# An antibody Fv against a CdiI immunity protein

An arginine on a loop between helices is the most distinctive residue of this site on the target, a CdiI immunity protein domain-containing protein.

Target sequence: MTNKEIETLDLFIYRTSMWINPIDKNTITSFIHGFEAGTDKKSFTSLLKDYLESEHNINGSNQGWPNQVLLYAQKNELSWSNAFLELGITIISKLKTVANNELS

Starting Fv: VH: EVQLQQSGPGLVKPSQTLSLTCAISGDSISKEFTEWNWIRQSPSRGLEWLGRTHYFGFWKNDYAVSVKSRITINPDTSKNQFSLQLNSVTPEDTAVYYCAREVIRSEGGRLDLGLDVWGQGTMVTVSS VL: QAVVTQPASVSGSPGQSITISCTGTSSRIFDYIPISWYQQHPGKAPKLIIYEGSIRPSGISYRFSGSKSGNTASLTISGLQAEDEANYYCSSDPNYISFGGGTKVTVL

Computed backbone of the complex, before any changes:
């Protein structure tokens, strides 16, 4: 991902109400889908999927990453949106690490 | 230097509307990635964030759940100031009210957050 | 949202180091959450002294340092001086600002 794309996701995660209203599963998934349709790779959702599979044993399905977030939310007694934001903080931190290790 | 100067009455009767103004010098209220906040402080609740206004292509407000039914924050670009209105006040709204700036900037993967400039504070007493 | 808690008071003698804790409710993500610290003297507005958990704004003494580990952020004041006697607040900032209850620092 470019630094600009990472900065946009960073702002989305930390100031979600700047971008969407209300903050819920439908508005969040719409934003992420629209954002990644404009990027070369689906790096955010790919890393989210891999993280949930490797660290939490929440495997992907034909229902996609929103269902993986639902299972994480149920496991941790969170709303879907709070689960996403919690996971988003983790994933954006990993994306920043990858970006800083690559030369431009 | 950025400065925030507050104004407004210090005594409000129960059921009336509390109204305060924060004038900005040294910065623009419509500067992107900059948020203009209201915070209050009382002995019983300590510091309590009330809400903010900011410009990002259009004006957006965020309010704390505890006050969102009674609060309005309005920017005034022509005067470079923003206001707080809190409706239907009770003695529990007695507090020192502050306005404060927060610059939200992501630069090289780092998000700068913090209320870096504060107004002088306005003591508001809600009493008959 | 991220609620943070602080001890009500901390005391120390001049020249000592003291530490103020700011504890979050979730250890899973607390290390990634930006935490700010504010100093407030009586009758004055709060003053930002640490942001991003450890960064000092221009003009803040190097005696103030911040760190995070697990679900706890810490503010350390080294070389404690009389003027450090004040209330100190931490805040959590993702989406909505949440302040700790504050810690009164007393210099003995």
């Amino acid at each position: 991902m470019t630094n600009k794309e990472i900065e946009t996701l960073d702002l989305f995660i930390y100031r979600t109400s700047m971008w969407i209203n209300p903050i819920d599963k439908n508005t969040i998934t719409s934003f992420i889908h629209g954002f990644e349709a404009g990027t070369d790779k689906k790096s955010f959702t790919s890393l989210l999927k891999d993280y949930l599979e490797s660290e939490h044993n929440i495997n992907g399905s034909n229902q996609g990453w929103p269902n993986q977030v639902l299972l994480y939310a149920q496991k941790n007694e969170l709303s879907w949106s709070n689960a996403f934001l919690e996971l988003g903080i983790t994933i954006i931190s990993k994306l920043k690490t990858v970006a800083n290790n690559e030369l431009s | 230097e950025v400065q925030l100067q507050q104004s407004g009455p210090g005594l409000v009767k129960p059921s009336q509307t509390l109204s305060l103004t924060c004038a900005i010098s040294g910065d623009s209220i419509s500067k992107e990635f900059t948020e203009w906040n209201w915070i209050r402080q009382s002995p019983s609740r300590g510091l309590e964030w009330l809400g903010r206004t900011h410009y990002f292509g259009f004006w957006k407000n965020d309010y704390a759940v505890s006050v969102k039914s009674r609060i309005t924050i309005n920017p005034d670009t022509s005067k470079n100031q923003f206001s707080l209105q809190l409706n239907s006040v009770t003695p529990e709204d007695t507090a020192v009210y502050y306005c404060a700036r927060e610059v939200i900037r992501s630069e090289g993967g780092r998000l700068d957050l913090g209320l870096d400039v504060w107004g002088q504070g306005t003591m508001v007493t809600v009493s008959s | 949202q991220a609620v943070v808690t602080q001890p009500a008071s901390v005391s120390g003698s001049p020249g000592q180091s003291i530490t103020i804790s700011c504890t979050g409710t979730s250890s899973r993500i607390f290390d990634y959450i930006p935490i700010s610290w504010y100093q407030q003297h009586p009758g004055k507005a709060p003053k930002l002294i640490i942001y991003e958990g450890s960064i000092r704004p221009s003009g803040i003494s190097y005696r103030f340092s911040g760190s995070k580990s697990g679900n706890t952020a810490s503010l350390t004041i080294s070389g404690l001086q009389a003027e450090d006697e004040a209330n100190y607040y931490c805040s959590s900032d993702p989406n909505y600002i949440s302040f700790g209850g504050g810690t009164k620092v007393t210099v003995l």

Structures and outcomes alike are computed rather than measured, with each change in binding reflecting how a model scores the predicted interface. Antibody residues are marked HC (heavy chain) or LC (light chain), and unmarked residues are the target's. Numbering is sequential along each chain.

At the start, that arginine, R15, forms salt bridges with HC E35, HC E102 and LC D93. Each variant is made from the best design so far, called the parent, and compared with it.

## Around R15 and its loop

What does HC L113->Y / LC D93->Q do, when the leucine only grazes Y14 and R15 and the aspartate pairs with R15? The variant ranks higher and becomes the parent. LC Q93 gives up the salt bridge but keeps its backbone hydrogen bond to R15, and HC Y113 makes no steady contact. The benefit may be indirect, since HC R110 now reaches D10 and Y14.

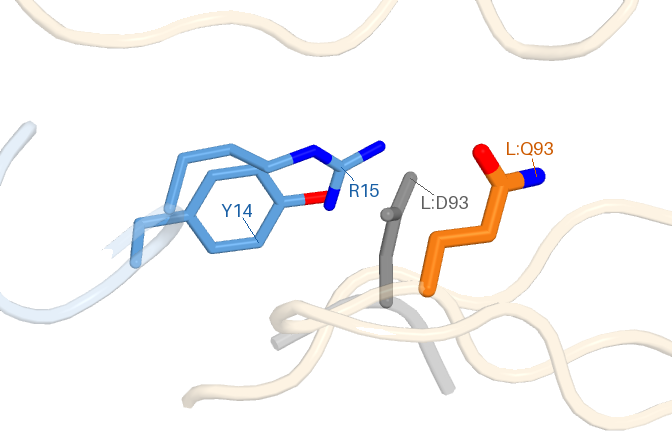
LC D93->Q is shown with the old side chain in gray, the new one in orange, and target Y14 and R15 in blue. Throughout, dashed lines are the polar contacts of just the one model drawn; some don't hold up in repeat predictions, and the text doesn't count them.

How does HC E35->L / HC S106->G / HC G108->R / LC Y32->D fare? In order, the old residues pair with R15, skim E7 and L11, hydrogen-bond to E7, and rest on I89. Computed binding falls sharply, and the model finds no reliable pose. Losing an acid beside R15 is a plausible cause, but no replacement is isolated.

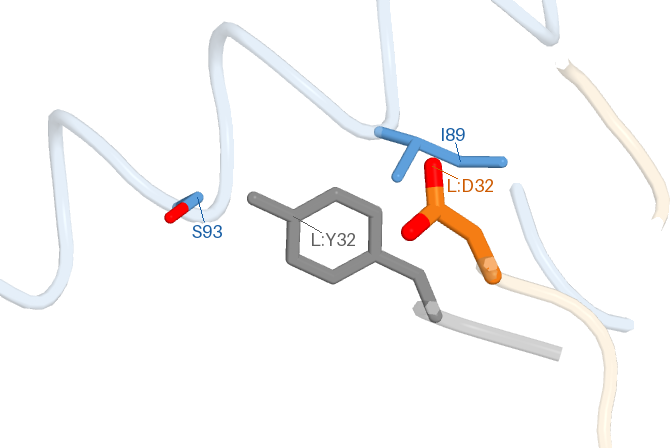
LC Y32->D is shown with target I89 and S93.

What about HC H54->Y / HC G109->L / LC Y32->L / LC N95->Q? The histidine lies on M18, the glycine brushes E7, the tyrosine covers I89, and the asparagine bonds to the backbone around R15. The set is predicted to stabilize the complex and is carried forward. HC Y54 stays on M18, HC L109 reaches N3, I6 and K96, and LC L32 covers I89, T90 and S93. LC Q95 hydrogen-bonds to I13, Y14 and T16. Broader packing and new polar bonds may both contribute.

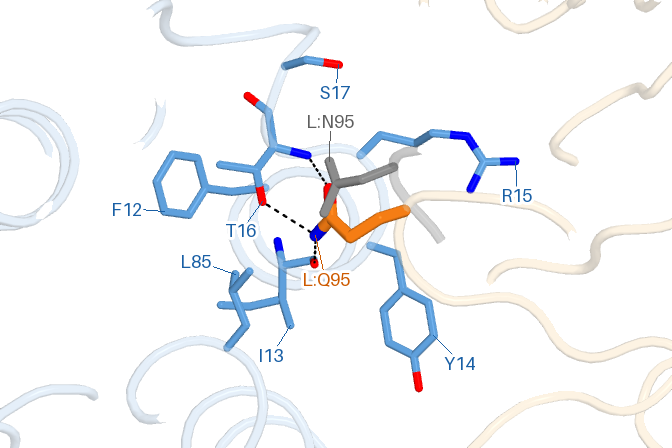
LC N95->Q appears beside target F12 through S17 and L85.

What follows from LC Q95->L alone, replacing the partner of I13, Y14 and T16? The variant is expected to be a weaker binder. Leucine keeps the contact with L85 but none of the hydrogen bonds, which suggests that this stretch of target backbone wants a polar partner.

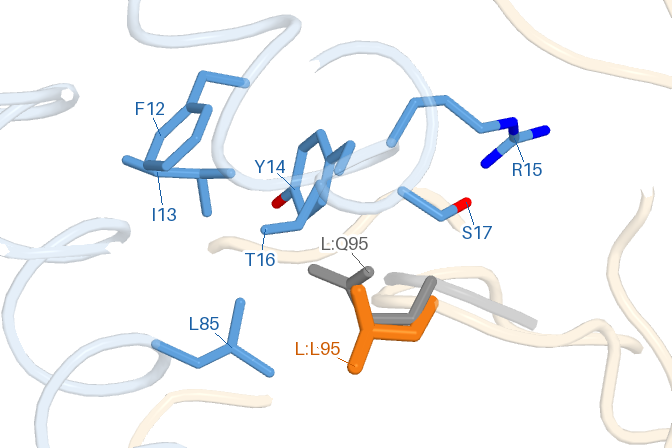
LC Q95->L is drawn with target F12 through S17 and L85.

## The helices flanking the loop

How does HC L111->D fare, where the leucine lies across E7, D10 and L11? Computed binding goes down. The aspartate holds no lasting contact, probably because it offers less nonpolar surface and brings a negative charge toward the acidic E7 and D10.

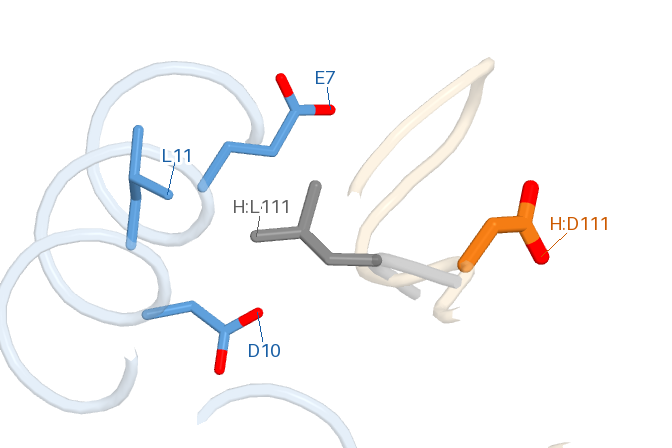
HC L111->D is shown with target E7, D10 and L11.

What comes of LC I29->D / LC L32->F, with the isoleucine on E86 and I89 and the leucine on I89, T90 and S93? The pair ranks lower. LC F32 keeps most of the leucine's contacts, while LC D29 loses touch with the target. Repulsion from E86 and lost packing on I89 are likely reasons.

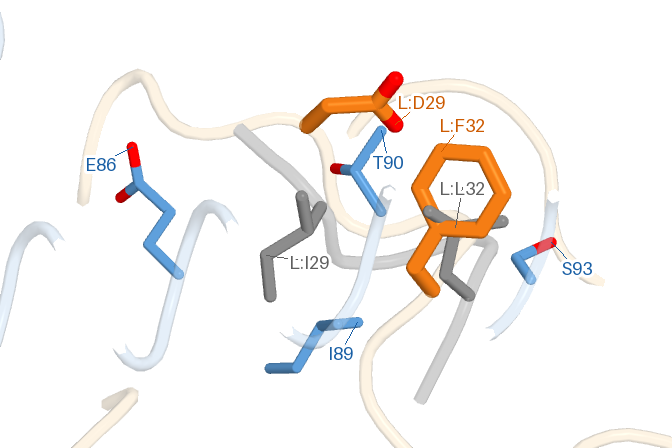
LC I29->D / LC L32->F appears with target E86, I89, T90 and S93.

And LC R28->F, where the arginine leans on N76 and forms a salt bridge with E86? This replacement is predicted to destabilize the complex. The ring only skims Y51, E86 and T90, apparently too little to make up for the charge pair.

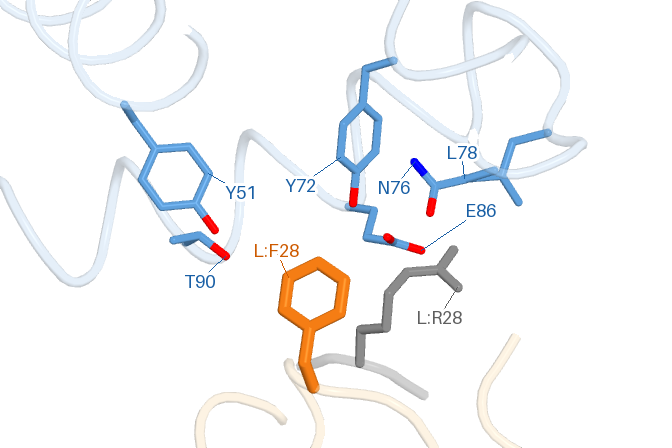
LC R28->F is drawn among target residues including Y51, N76, E86 and T90.

## From Y14 to W19

What does HC K60->N / LC Q95->F do? The lysine bonds to the S17 backbone and lies on M18, while the glutamine bonds to I13, Y14 and T16. The variant is inferior by the score. Both new residues make only glancing contact, so lost hydrogen bonds at either position could be responsible.

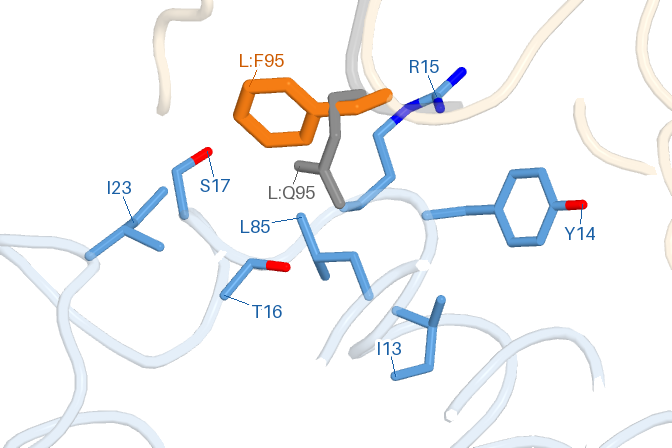
LC Q95->F is shown with target I13 through S17, I23 and L85.

What happens with LC P94->F, where the proline sits against Y14 and I89? Computed binding goes up, and this variant becomes the parent. Phenylalanine touches the same residues, and LC Q95 gains a backbone hydrogen bond to R15. The larger ring may fill this nonpolar spot better, or removing proline may let the binder loop settle.

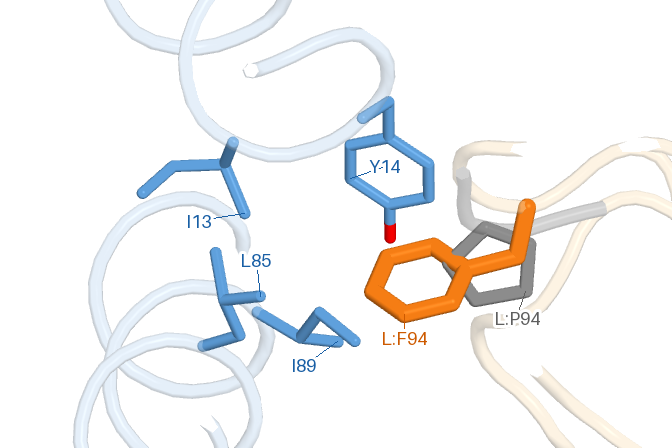
LC P94->F appears with target I13, Y14, L85 and I89.

How does HC E35->K / HC L109->Y / LC R28->K / LC L32->P compare? The glutamate pairs with R15, HC L109 meets N3 and K96, the arginine pairs with E86, and LC L32 touches Y14, I89 and S93. The variant ranks far lower, with no trustworthy pose from which to read contacts. A lysine facing R15 could be repelled, though the other replacements may share the blame.

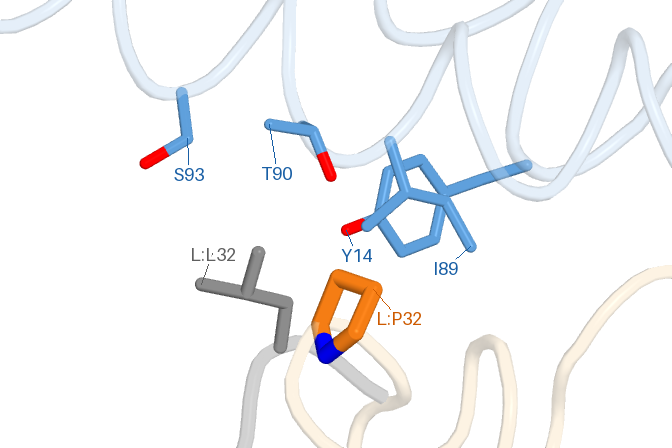
LC L32->P, laid onto the earlier design's pose, is shown with target Y14, I89, T90 and S93.

What about HC F56->K / HC L109->G / LC L32->F / LC Q95->F? HC F56 covers L11, M18 and W19, the leucines sit as just described, and the glutamine bonds along I13 to T16. A much weaker binder is expected. HC K56 retains only M18, HC G109 lets go of N3 and K96, and LC F95 trades hydrogen bonds for contact with L85. LC F32 stays on I89 and S93. Several losses probably add up.

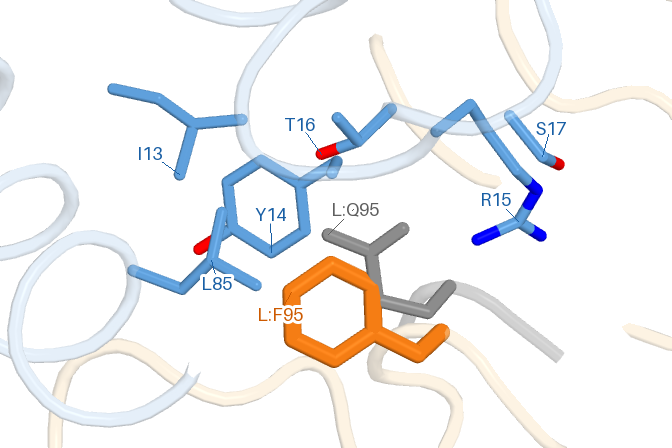
LC Q95->F is drawn beside target I13 through S17 and L85.

## The helix face at E86 and I89

What does LC I29->F change, given the isoleucine's contacts with E86 and I89? Computed binding is about the same, and the parent stays. The ring touches only E86, so the position seems to tolerate extra bulk without profiting from it.

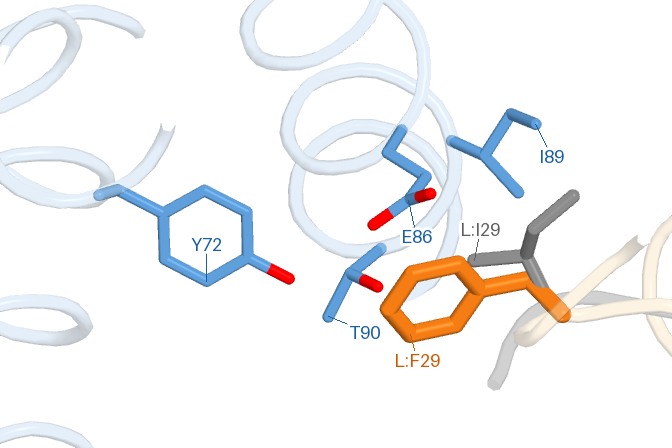
LC I29->F is shown with target Y72, E86, I89 and T90.

And HC I104->E / LC I29->W, where the first isoleucine rests on L11 and the second on E86 and I89? The variant ranks lower. HC E104 gains a salt bridge to R15 and LC W29 a hydrogen bond to E86, but the L11 contact goes, and HC S106 and HC L111 release E7. Disturbing the HC loop may cost more than the new bonds return.

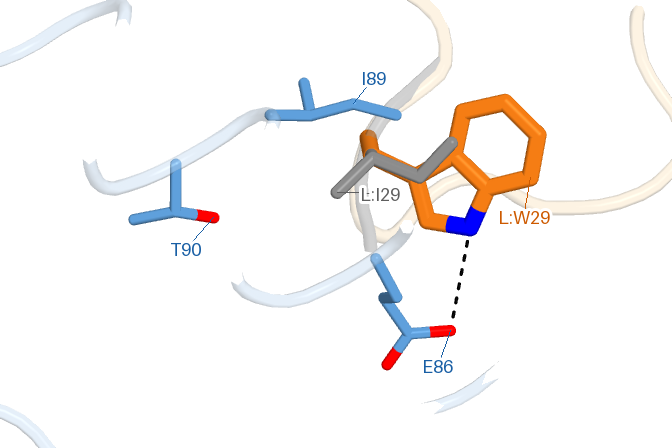
LC I29->W appears with target E86, I89 and T90.

What does LC L32->F do alone, where the leucine lies on I89 and S93 and its backbone bonds to Y14? The ranking hardly moves, and the parent is kept. Phenylalanine makes the same contacts, which suggests that the earlier variants containing it suffered from their other replacements.

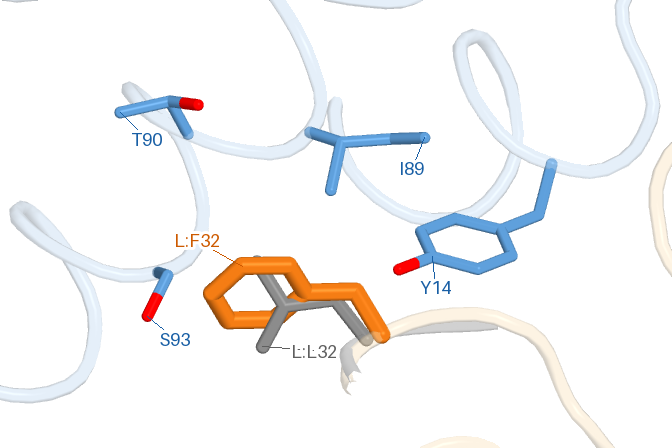
LC L32->F is drawn with target Y14, I89, T90 and S93.

## The central backbone and its neighbors

How does LC I29->V / LC Q95->W fare, with the isoleucine on E86 and I89 and the glutamine bonded along I13 to T16? It is predicted to destabilize the complex greatly. Valine preserves the isoleucine's contacts. Tryptophan still bonds to I13 and T16 but loses the links to Y14, R15 and the T16 backbone, making it the likelier cause.

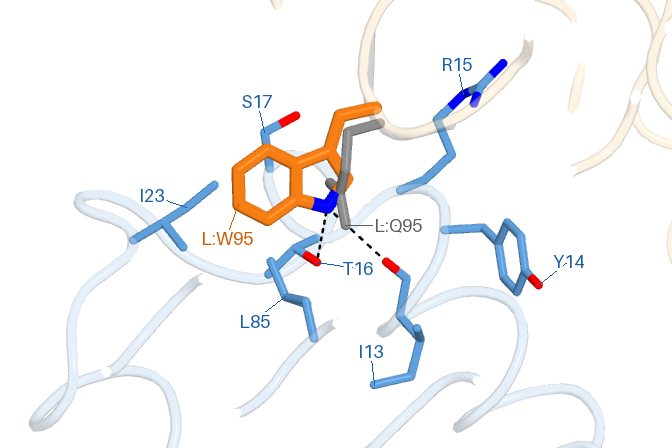
LC Q95->W is shown with target I13 through S17, I23 and L85.

What follows from HC F56->L / LC Q95->Y, replacing the ring on L11, M18 and W19 along with that same glutamine? Computed binding drops steeply. HC L56 reaches only M18, and LC Y95 rests on T16 without hydrogen bonds. Reduced nonpolar cover and lost polar bonds probably both matter.

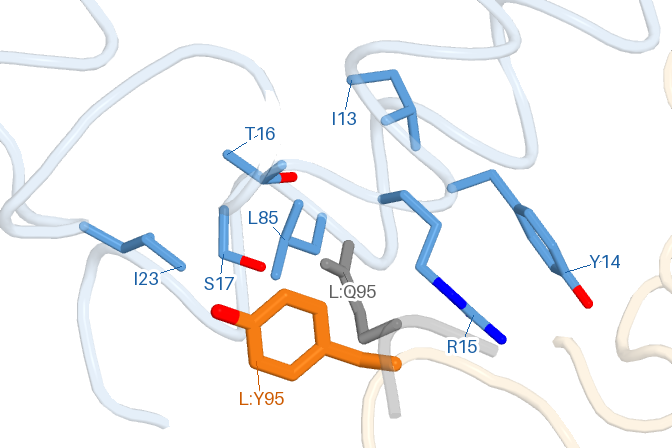
LC Q95->Y appears beside target I13 through S17, I23 and L85.

What about HC Y54->W / HC L111->P, where the tyrosine touches M18 and the leucine spans E7, D10 and L11? By the score, it is inferior to the parent. Tryptophan stays on M18, whereas proline merely brushes D10 and K96. Losing the leucine's packing is the likelier explanation, as with aspartate there.

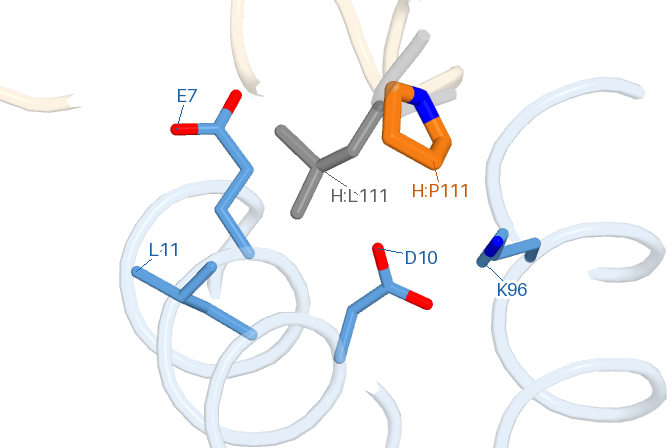
HC L111->P is drawn with target E7, D10, L11 and K96.

What does HC R52->P do, given that this arginine lies against R15, positive charge beside positive charge? The variant is expected to bind more weakly. Proline makes no steady contact, and HC E35 and LC Q93 each lose an interaction with R15. Any relief from repulsion seems outweighed by lost packing or a distorted binder backbone.

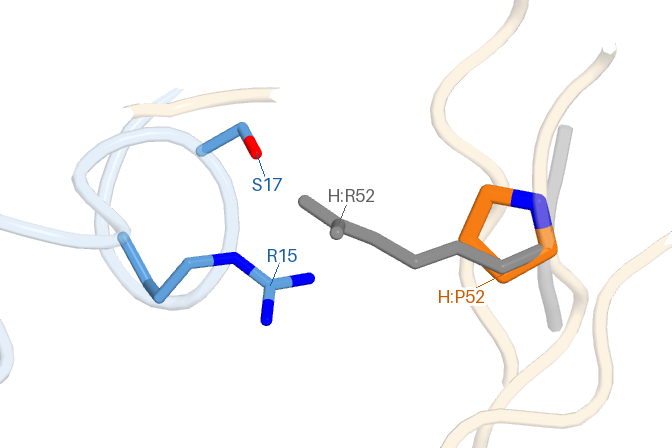
HC R52->P is shown with target R15 and S17.

## The interface as a whole

The best design carries HC H54->Y / HC G109->L / HC L113->Y / LC Y32->L / LC D93->Q / LC P94->F / LC N95->Q. It ranks far higher than the start, and its interface is predicted with confidence.

Its sequence: VH: EVQLQQSGPGLVKPSQTLSLTCAISGDSISKEFTEWNWIRQSPSRGLEWLGRTYYFGFWKNDYAVSVKSRITINPDTSKNQFSLQLNSVTPEDTAVYYCAREVIRSEGLRLDYGLDVWGQGTMVTVSS VL: QAVVTQPASVSGSPGQSITISCTGTSSRIFDLIPISWYQQHPGKAPKLIIYEGSIRPSGISYRFSGSKSGNTASLTISGLQAEDEANYYCSSQFQYISFGGGTKVTVL

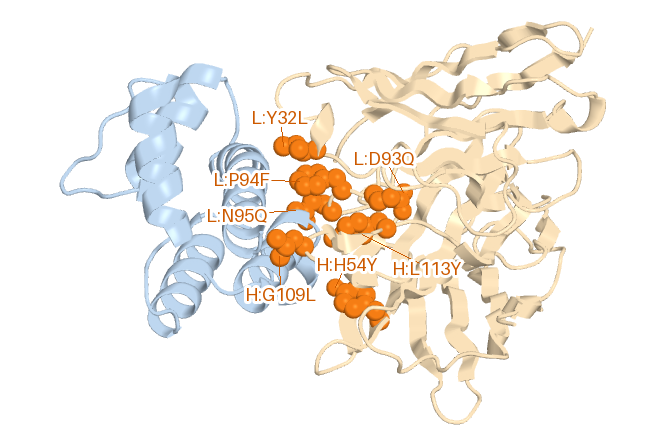
The whole final complex is shown with the target in pale blue, the binder in pale orange, and side chains that differ from the start as orange spheres.

What does this target want from a binder? At the center, the predictions favor acids at HC 35 and HC 102 to pair with R15, and glutamine at LC 95 to hydrogen-bond along I13 to T16. Around that polar core they favor nonpolar cover: phenylalanine at LC 94 on Y14 and I89, phenylalanine at HC 56 on L11, M18 and W19, and leucines at HC 109 and HC 111 along the first helix. Arginine at LC 28 suits E86, while LC 29 and LC 32 accept either a branched nonpolar side chain or phenylalanine.

The predictions disfavor leucine at LC 95, aspartate at HC 111, phenylalanine at LC 28 and proline at HC 52. Variants with an aromatic residue at LC 95, an acid at LC 29, or a replacement of HC E35 or HC F56 also rank lower, although that evidence comes only from combined replacements.